# Tuning a nanobody against a stress-response A/B barrel protein

The target is a stress-response A/B barrel domain-containing protein from Spirosomataceae.

Target sequence: MAFACSPKEESQEVETEATSEANPITEPAEINPFIHHVYFYLNNPESKEDRDKLVEGLNKLAEVETIQAHYIGFPASTDREVIVKDYQVSWMCFFKNLEEEEMYQKDPIHLKFIEDYGHLWSTVKVYDSIGE

Starting nanobody sequence: QVQLVESGGGLVQAGGSLRLSCAASRSMADILYLGWYRQAPGKQRELVADIRKSGITGYADSVKGRFTIARDNAKNTAYLQMNSLKPEDTAVYYCNAIHADNPLEKLWGQGTQVTVSS

A model of the two together, with the target as the first chain:
Amino acid sequence: MAFACSPKEESQEVETEATSEANPITEPAEINPFIHHVYFYLNNPESKEDRDKLVEGLNKLAEVETIQAHYIGFPASTDREVIVKDYQVSWMCFFKNLEEEEMYQKDPIHLKFIEDYGHLWSTVKVYDSIGE
Amino acid sequence: QVQLVESGGGLVQAGGSLRLSCAASRSMADILYLGWYRQAPGKQRELVADIRKSGITGYADSVKGRFTIARDNAKNTAYLQMNSLKPEDTAVYYCNAIHADNPLEKLWGQGTQVTVSS
């Protein structure tokens, strides 16, 4: 029995072809995962086109095999003073451990992503954390 | 850690030319992305021109046709040739790069001042 591929981009349907397999990508990572969380600050913060190009690149980056789960997000509509909202795109990845995150960093898909899409951002903020 | 050092800034009359250099402390061939940014007083830093490892270049509309970015792997240096300068080009120019050893870390130079007088 084939499951339909789950489209995750609400603003963009997909596609495709088939395969609308319901993929349980929301299953929790292993207890005590390594979390790699990147906040992208675009050169053109108001450009929807540039934001969409970055998301396109991140969807390709999501194919790296060591990624257990990933999420692409944007600043939420929240307004408490402590909330950081000056970034444009959030990229959150779950890995089994540090070694697999290091493999991701050197993966040809990751290097190609940087080459093809690195012009879109001016800086990133990266938060790496590990569960216990 | 890769270090970037810019040079070549200065004072020039409108219509003149300058060439900025960005020298990298490690192999330029392993730089995946290199960009020139500028920041005028009271303004946000903006991308001016960039070059990918593949050699593909990009330019802001405001400088297209006047500025040329290039890299010289043998000298570990990238260049921004700025022709037909205008007073609006006055800014501090920063070199920025991403090296394959730390692919998400963008590295910045200290900046070089360009002042275009009328």

All structures and binding effects here are computed, and only experiments could confirm them.

## 1. D50R

D50R replaces Asp50 in the nanobody's CDR2, which only grazes target His119. The mutant scores below the starting design, which remains the running best. No reliable bound structure emerges, but a long cationic side chain may crowd the binder's nearby Arg52.

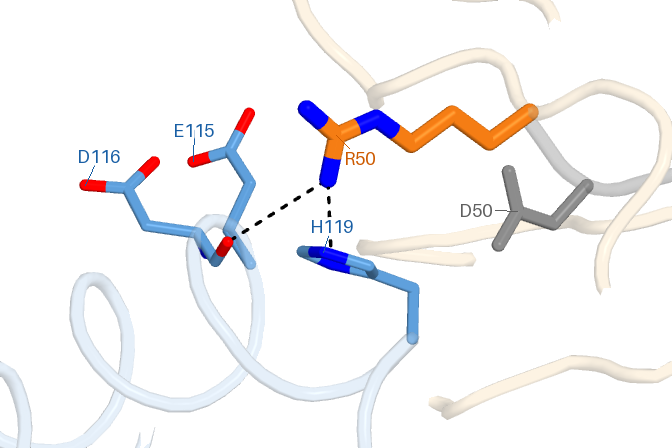
D50R near target Glu115, Asp116 and His119, with the old side chain in gray, the new one in orange and target residues in blue. In every panel, a dashed line is a polar contact in that particular model; some don't hold up in repeat predictions, and the text doesn't count them.

## 2. L32Y

In CDR1, L32Y changes a leucine that rests against target Leu111 and Ile114. Predicted affinity increases, and this mutant becomes the running best.

Tyr32 lies along the same target helix, spanning Leu111 and Glu115. CDR3 adjusts too: binder Leu104 trades target Ile114 for Phe40 and Phe113, and binder Pro103 leaves target Leu111. The broad ring probably covers the helix better, although the CDR3 shift may contribute.

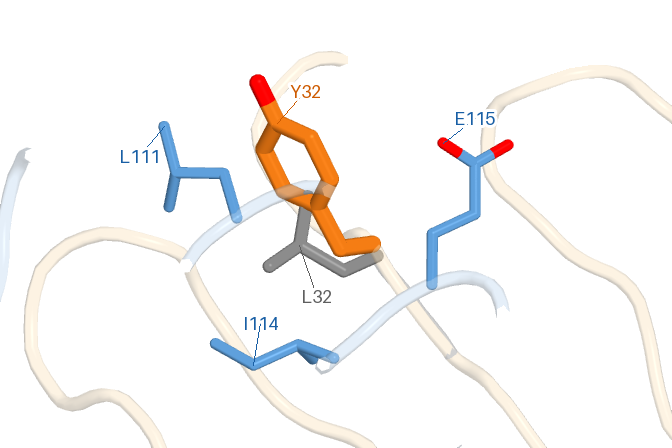
L32Y beside target Leu111, Ile114 and Glu115.

## 3. Y32P

Y32P puts proline in place of the new tyrosine, which contacts target Leu111 and Glu115. The calculation strongly disfavors it, and the nanobody cannot be placed with confidence. Proline offers little surface to the helix and restricts the backbone, so it may also distort CDR1.

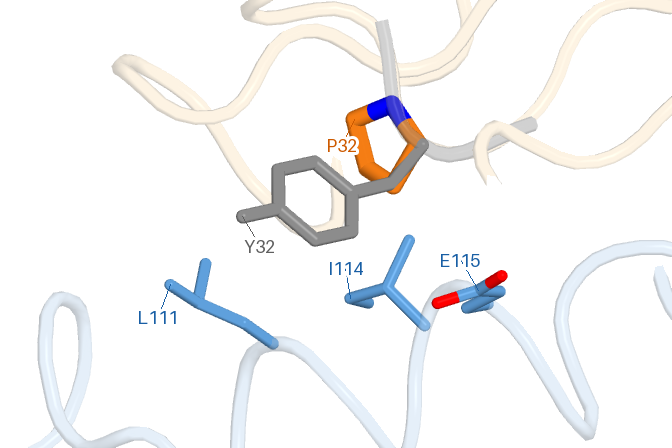
Y32P with target Leu111, Ile114 and Glu115.

## 4. Y32M

Y32M exchanges the same ring, lying on target Leu111 and Glu115, for a flexible thioether. This is expected to reduce affinity, so Tyr32 stays. Met32 touches target Leu111 and Ile114, as the original leucine did, and binder Leu104 regains Ile114. Hydrophobicity alone seems insufficient to match tyrosine, whose shape or hydroxyl may matter.

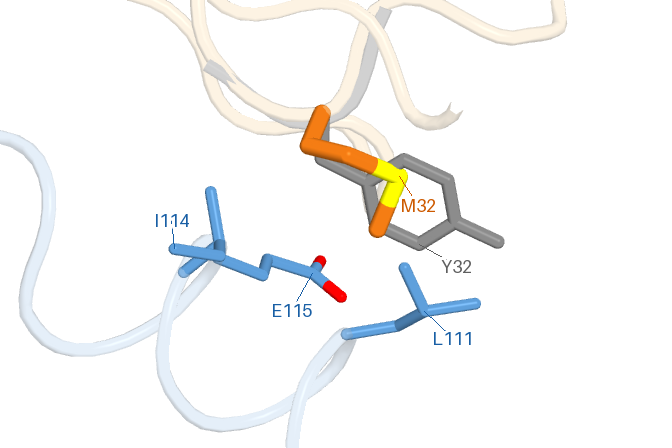
Y32M against target Leu111, Ile114 and Glu115.

## 5. S54K+L104Y

S54K+L104Y alters two loops. Ser54 in CDR2 hydrogen-bonds to target Glu115 through both backbone and side chain, while Leu104 in CDR3 sits among target Val38, Phe40, Phe113, Trp121 and Val124.

Predicted affinity decreases sharply, and there is no dependable model of the complex. Lysine removes the serine hydroxyl and tyrosine needs more room than leucine, so either mutation could be responsible.

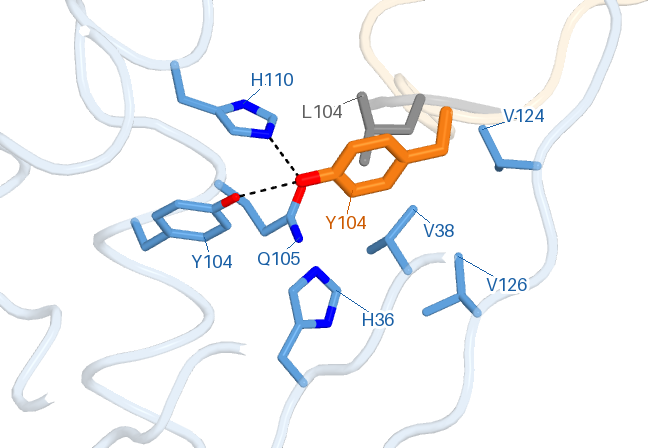
L104Y amid target residues including His36, Val38, Gln105, His110 and Val124.

## 6. R52I

R52I acts on Arg52 in CDR2, which lies against target Glu115 and hydrogen-bonds to its backbone and to target His119. The mutant scores far below the running best. Its binding geometry is unresolved, but a branched hydrocarbon side chain cannot donate hydrogen bonds and probably suits this polar spot poorly.

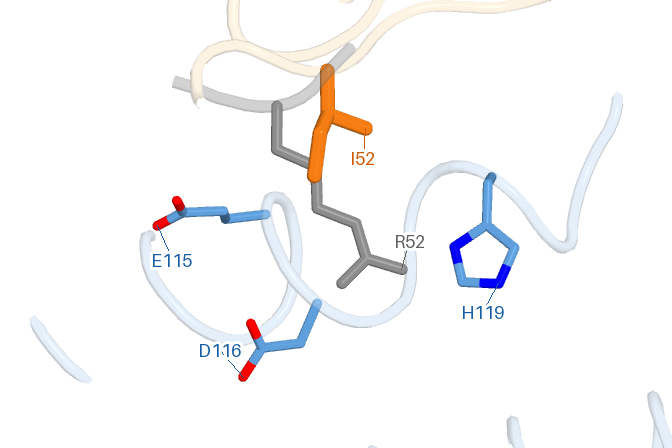
R52I near target Glu115, Asp116 and His119.

## 7. R52I+I98V

R52I+I98V again replaces the arginine that engages target Glu115 and His119, and also shortens CDR3's Ile98, which touches target Ile114, Gly118 and Trp121. The pair is predicted to be severely damaging and yields no trustworthy placement. Since R52I alone already fares very poorly, this says little about Val98.

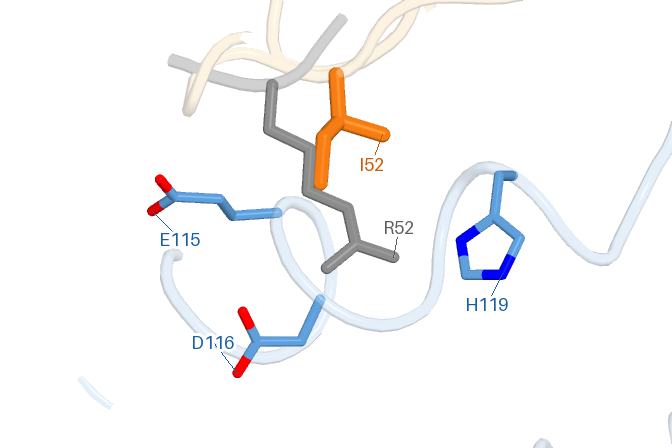
The R52I mutation of this pair, with target Glu115, Asp116 and His119.

## 8. Y32W+Y33R

Y32W+Y33R changes adjacent CDR1 tyrosines: Tyr32 on target Leu111 and Glu115, and Tyr33 on target Gly118 and His119. The combination is heavily disfavored by the calculation, with no convincing bound arrangement. Tryptophan may be too bulky, or arginine may cover the flat surface at the glycine less well than a ring does.

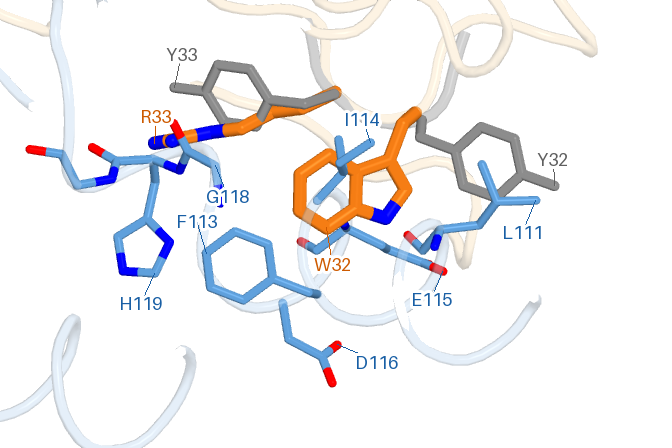
Y32W+Y33R laid onto the earlier design's pose, near target Leu111, Ile114, Glu115, Gly118 and His119.

## 9. L104F

L104F enlarges the CDR3 leucine that contacts target Val38, Phe40, Phe113, Trp121 and Val124. Predicted affinity decreases.

The phenylalanine keeps target Val38, Phe40 and Phe113 and reaches His36, Trp91, His110 and the target's own Tyr104, but gives up Trp121 and Val124. These contacts do not readily explain the result, though they suggest that more hydrophobic bulk here is no benefit in itself.

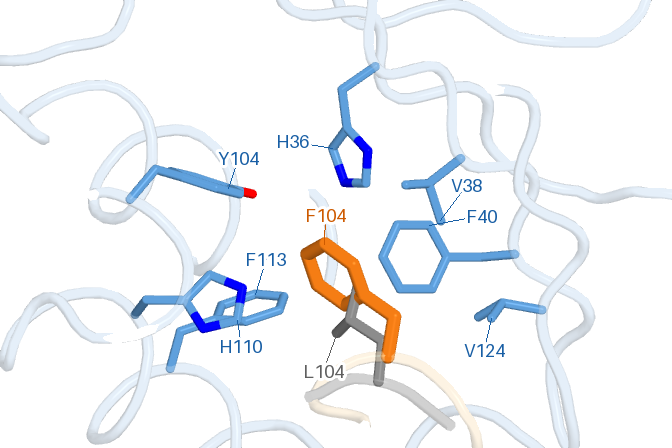
L104F among target His36, Val38, Phe40, Tyr104, His110, Phe113 and Val124.

## 10. Y33E+R52Y

Y33E+R52Y replaces binder Tyr33, which covers target Gly118 and His119, and binder Arg52, which bonds to His119 and the Glu115 backbone. Together they are expected to reduce affinity greatly. The modelled complex is too uncertain to read, but both of these partners of His119 change at once, and lost ring packing or lost hydrogen bonds could account for it.

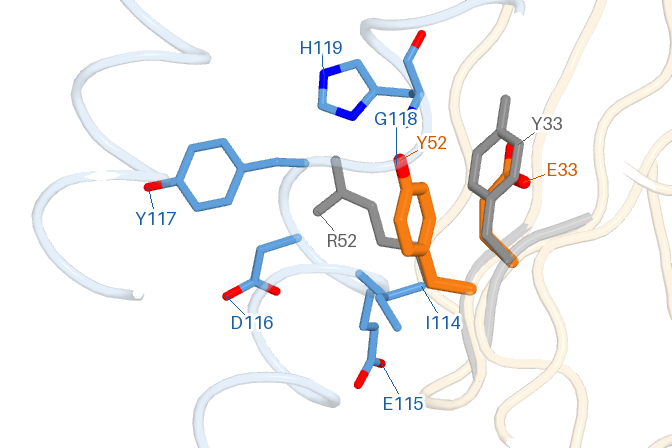
Y33E+R52Y superposed on the earlier design's pose, with the target stretch from Ile114 to His119.

## 11. Y32I+L104V

Y32I+L104V puts smaller, branched side chains at binder Tyr32, on target Leu111 and Glu115, and binder Leu104, in the hydrophobic patch around target Phe40 and Trp121. The mutant scores below the running best.

Ile32 touches target Ile114 and Glu115 but misses Leu111. Val104 gains a backbone hydrogen bond to target Trp121, yet its packing shrinks to Val124. Losing Tyr32 is a plausible cost, given Y32M, but the two mutations cannot be separated.

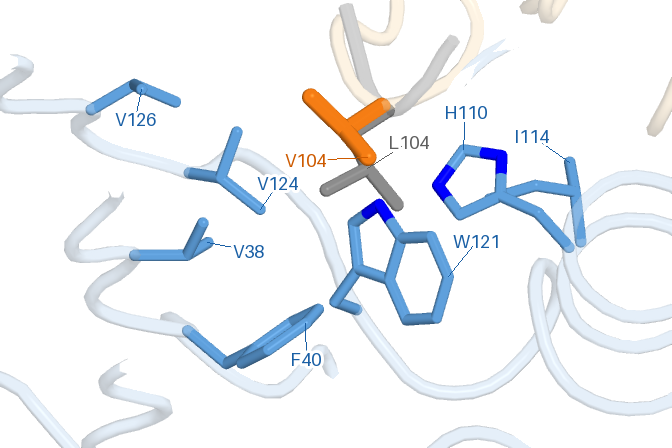
L104V with target residues including Val38, Phe40, Trp121 and Val124.

## 12. Y32F+S54H

Y32F+S54H alters two binder residues that meet target Glu115: Tyr32, which also touches Leu111, and the hydrogen-bonding Ser54. A large decrease in predicted affinity follows, and the nanobody's position becomes uncertain. Histidine may not fit where serine does, or the tyrosine hydroxyl may matter; neither mutation is tested alone.

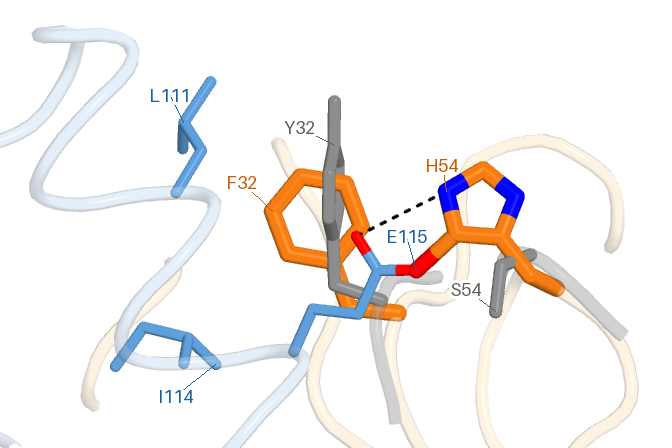
Y32F+S54H around target Leu111, Ile114 and Glu115.

## 13. D50S+R52N

D50S+R52N removes two opposite charges from CDR2. Asp50 only brushes target His119, whereas Arg52 hydrogen-bonds to it and to the Glu115 backbone. The pair is predicted to be advantageous and joins L32Y in the running best.

Asn52 still lies against Glu115 and bonds to its backbone, though the His119 bond is gone. Ser50 remains peripheral, and binder Lys53 comes back into contact with Glu115. Taken with R52I, this suggests that the backbone bond matters more than arginine's charge or reach, although the gain could come from either mutation.

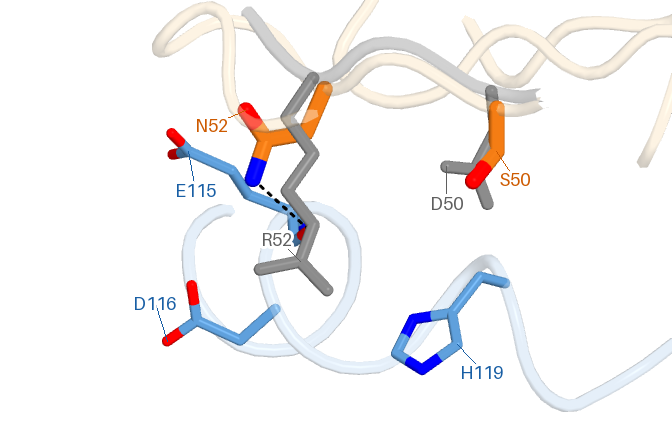
D50S+R52N beside target Glu115, Asp116 and His119.

## 14. Y32H+K106W

Y32H+K106W changes binder Tyr32, now resting on target Leu111 and Ile114, and Lys106 in CDR3. The lysine hydrogen-bonds to the backbone of target Gly118 and Trp121 and lies along Trp121 and Ser122.

The mutant scores far below the running best, without a credible bound structure. Tryptophan is unlikely to reproduce the lysine's bonds, and the smaller histidine may add to the loss.

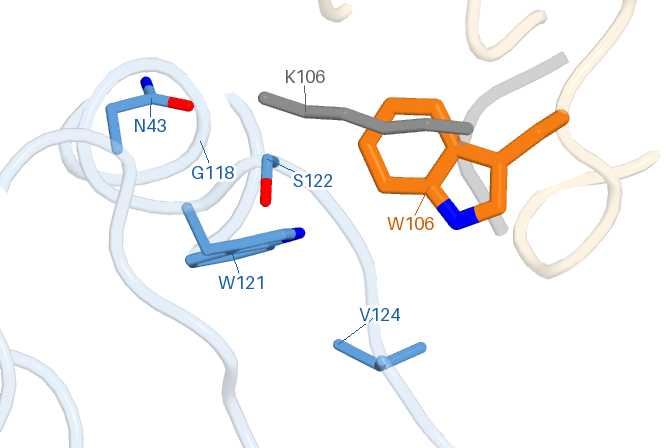
K106W near target Asn43, Gly118, Trp121, Ser122 and Val124.

## 15. K106S

K106S changes only the lysine that reaches the backbone of target Gly118 and Trp121. It is predicted to be highly damaging, and no reliable complex is obtained. Lysine's ammonium group suits backbone carbonyls near the end of a helix, and serine, though polar, is probably too short to reach them.

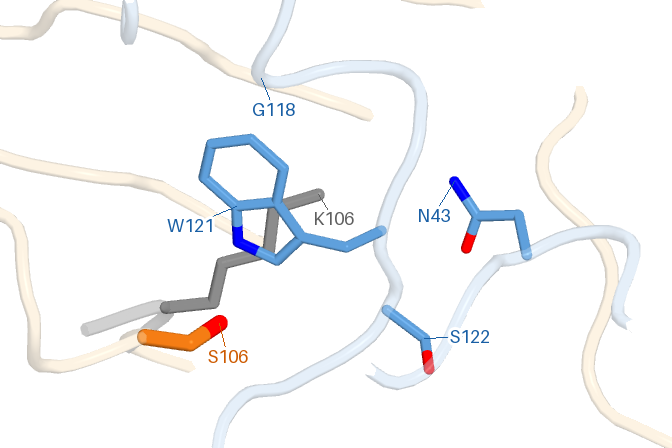
K106S placed on the earlier design's pose, with target Asn43, Gly118, Trp121 and Ser122.

## 16. L104D

L104D introduces a carboxylate at binder Leu104, which currently contacts target Val38, Phe40, Phe113 and Trp121. The calculation strongly favors this mutant, making it the running best.

Asp104 leaves the hydrophobic patch to lie against target Gln105 and hydrogen-bond with it. Binder Leu47 picks up target Asn43 and binder Pro103 regains target Leu111, while binder Lys106 loses target Ser122. A specific polar contact and a resettled interface may outweigh both the lost packing and the nearby negative charge of target Glu101, though the contacts only partly explain so large a gain.

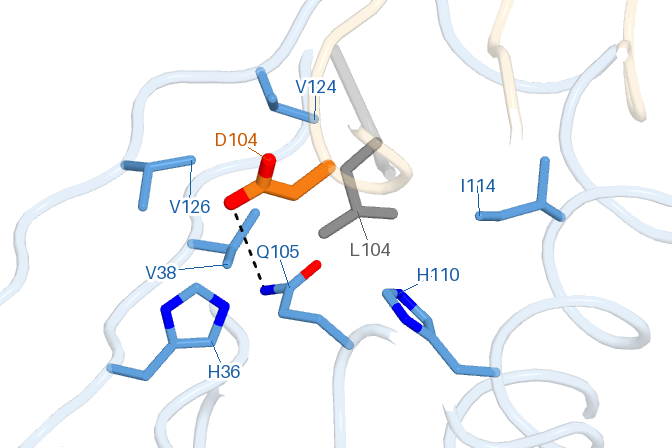
L104D with target residues including His36, Val38, Gln105, His110 and Ile114.

## 17. K106Y

K106Y substitutes a phenol ring for the CDR3 lysine, which still touches target Trp121 and bonds to the Gly118 and Trp121 backbone. Predicted affinity decreases steeply, so Lys106 is retained. The binding mode is again unclear, but a rigid ring with a neutral hydroxyl probably cannot bridge those carbonyls.

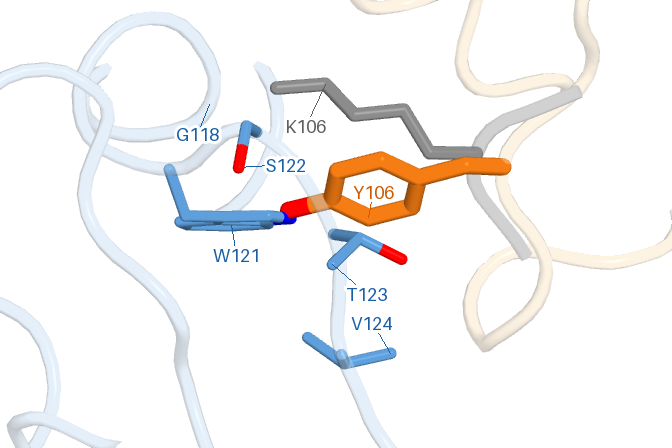
K106Y overlaid on the earlier design's pose, near target Gly118 and Trp121 through Val124.

## The best design and what the target wants

The overall best carries L32Y+D50S+R52N+L104D. It scores far above the starting nanobody, and its interface is predicted with confidence.

Final sequence: QVQLVESGGGLVQAGGSLRLSCAASRSMADIYYLGWYRQAPGKQRELVASINKSGITGYADSVKGRFTIARDNAKNTAYLQMNSLKPEDTAVYYCNAIHADNPDEKLWGQGTQVTVSS

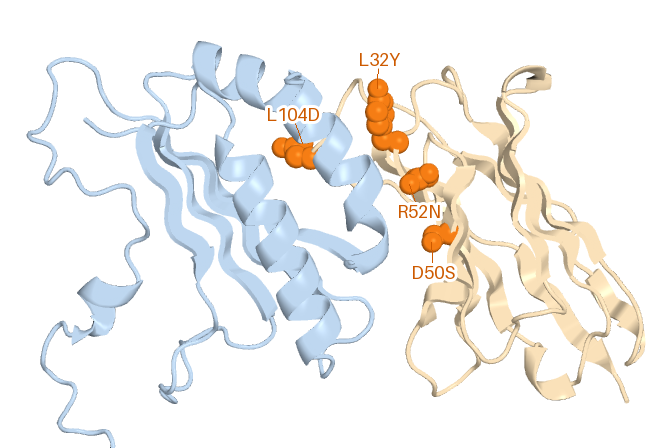
The whole final complex, with the target in pale blue, the binder in pale orange and side chains that differ from the start as orange spheres.

The predictions favor a binder that covers the target's helical surface from Leu111 to His119 and secures it with well-placed hydrogen bonds. Tyrosine is preferred over leucine, methionine and especially proline at binder position 32. Binder Tyr33, Ile98 and Pro103 supply further packing, and framework Tyr37 and Leu47 meet target Asn43, although none of these is tested individually.

Around target Glu115, the favored CDR2 is compact and polar: Asn52 and Ser54 donate hydrogen bonds, with a small Ser50 nearby. Isoleucine at 52 and arginine at 50 are disfavored, while the case for keeping Ser54 rests on double mutants.

In CDR3, the predictions favor lysine at 106 to reach the target backbone at Gly118 and Trp121, and argue against short or aromatic replacements. At binder position 104, they favor aspartate paired with target Gln105 over leucine or added aromatic bulk in the neighboring hydrophobic patch.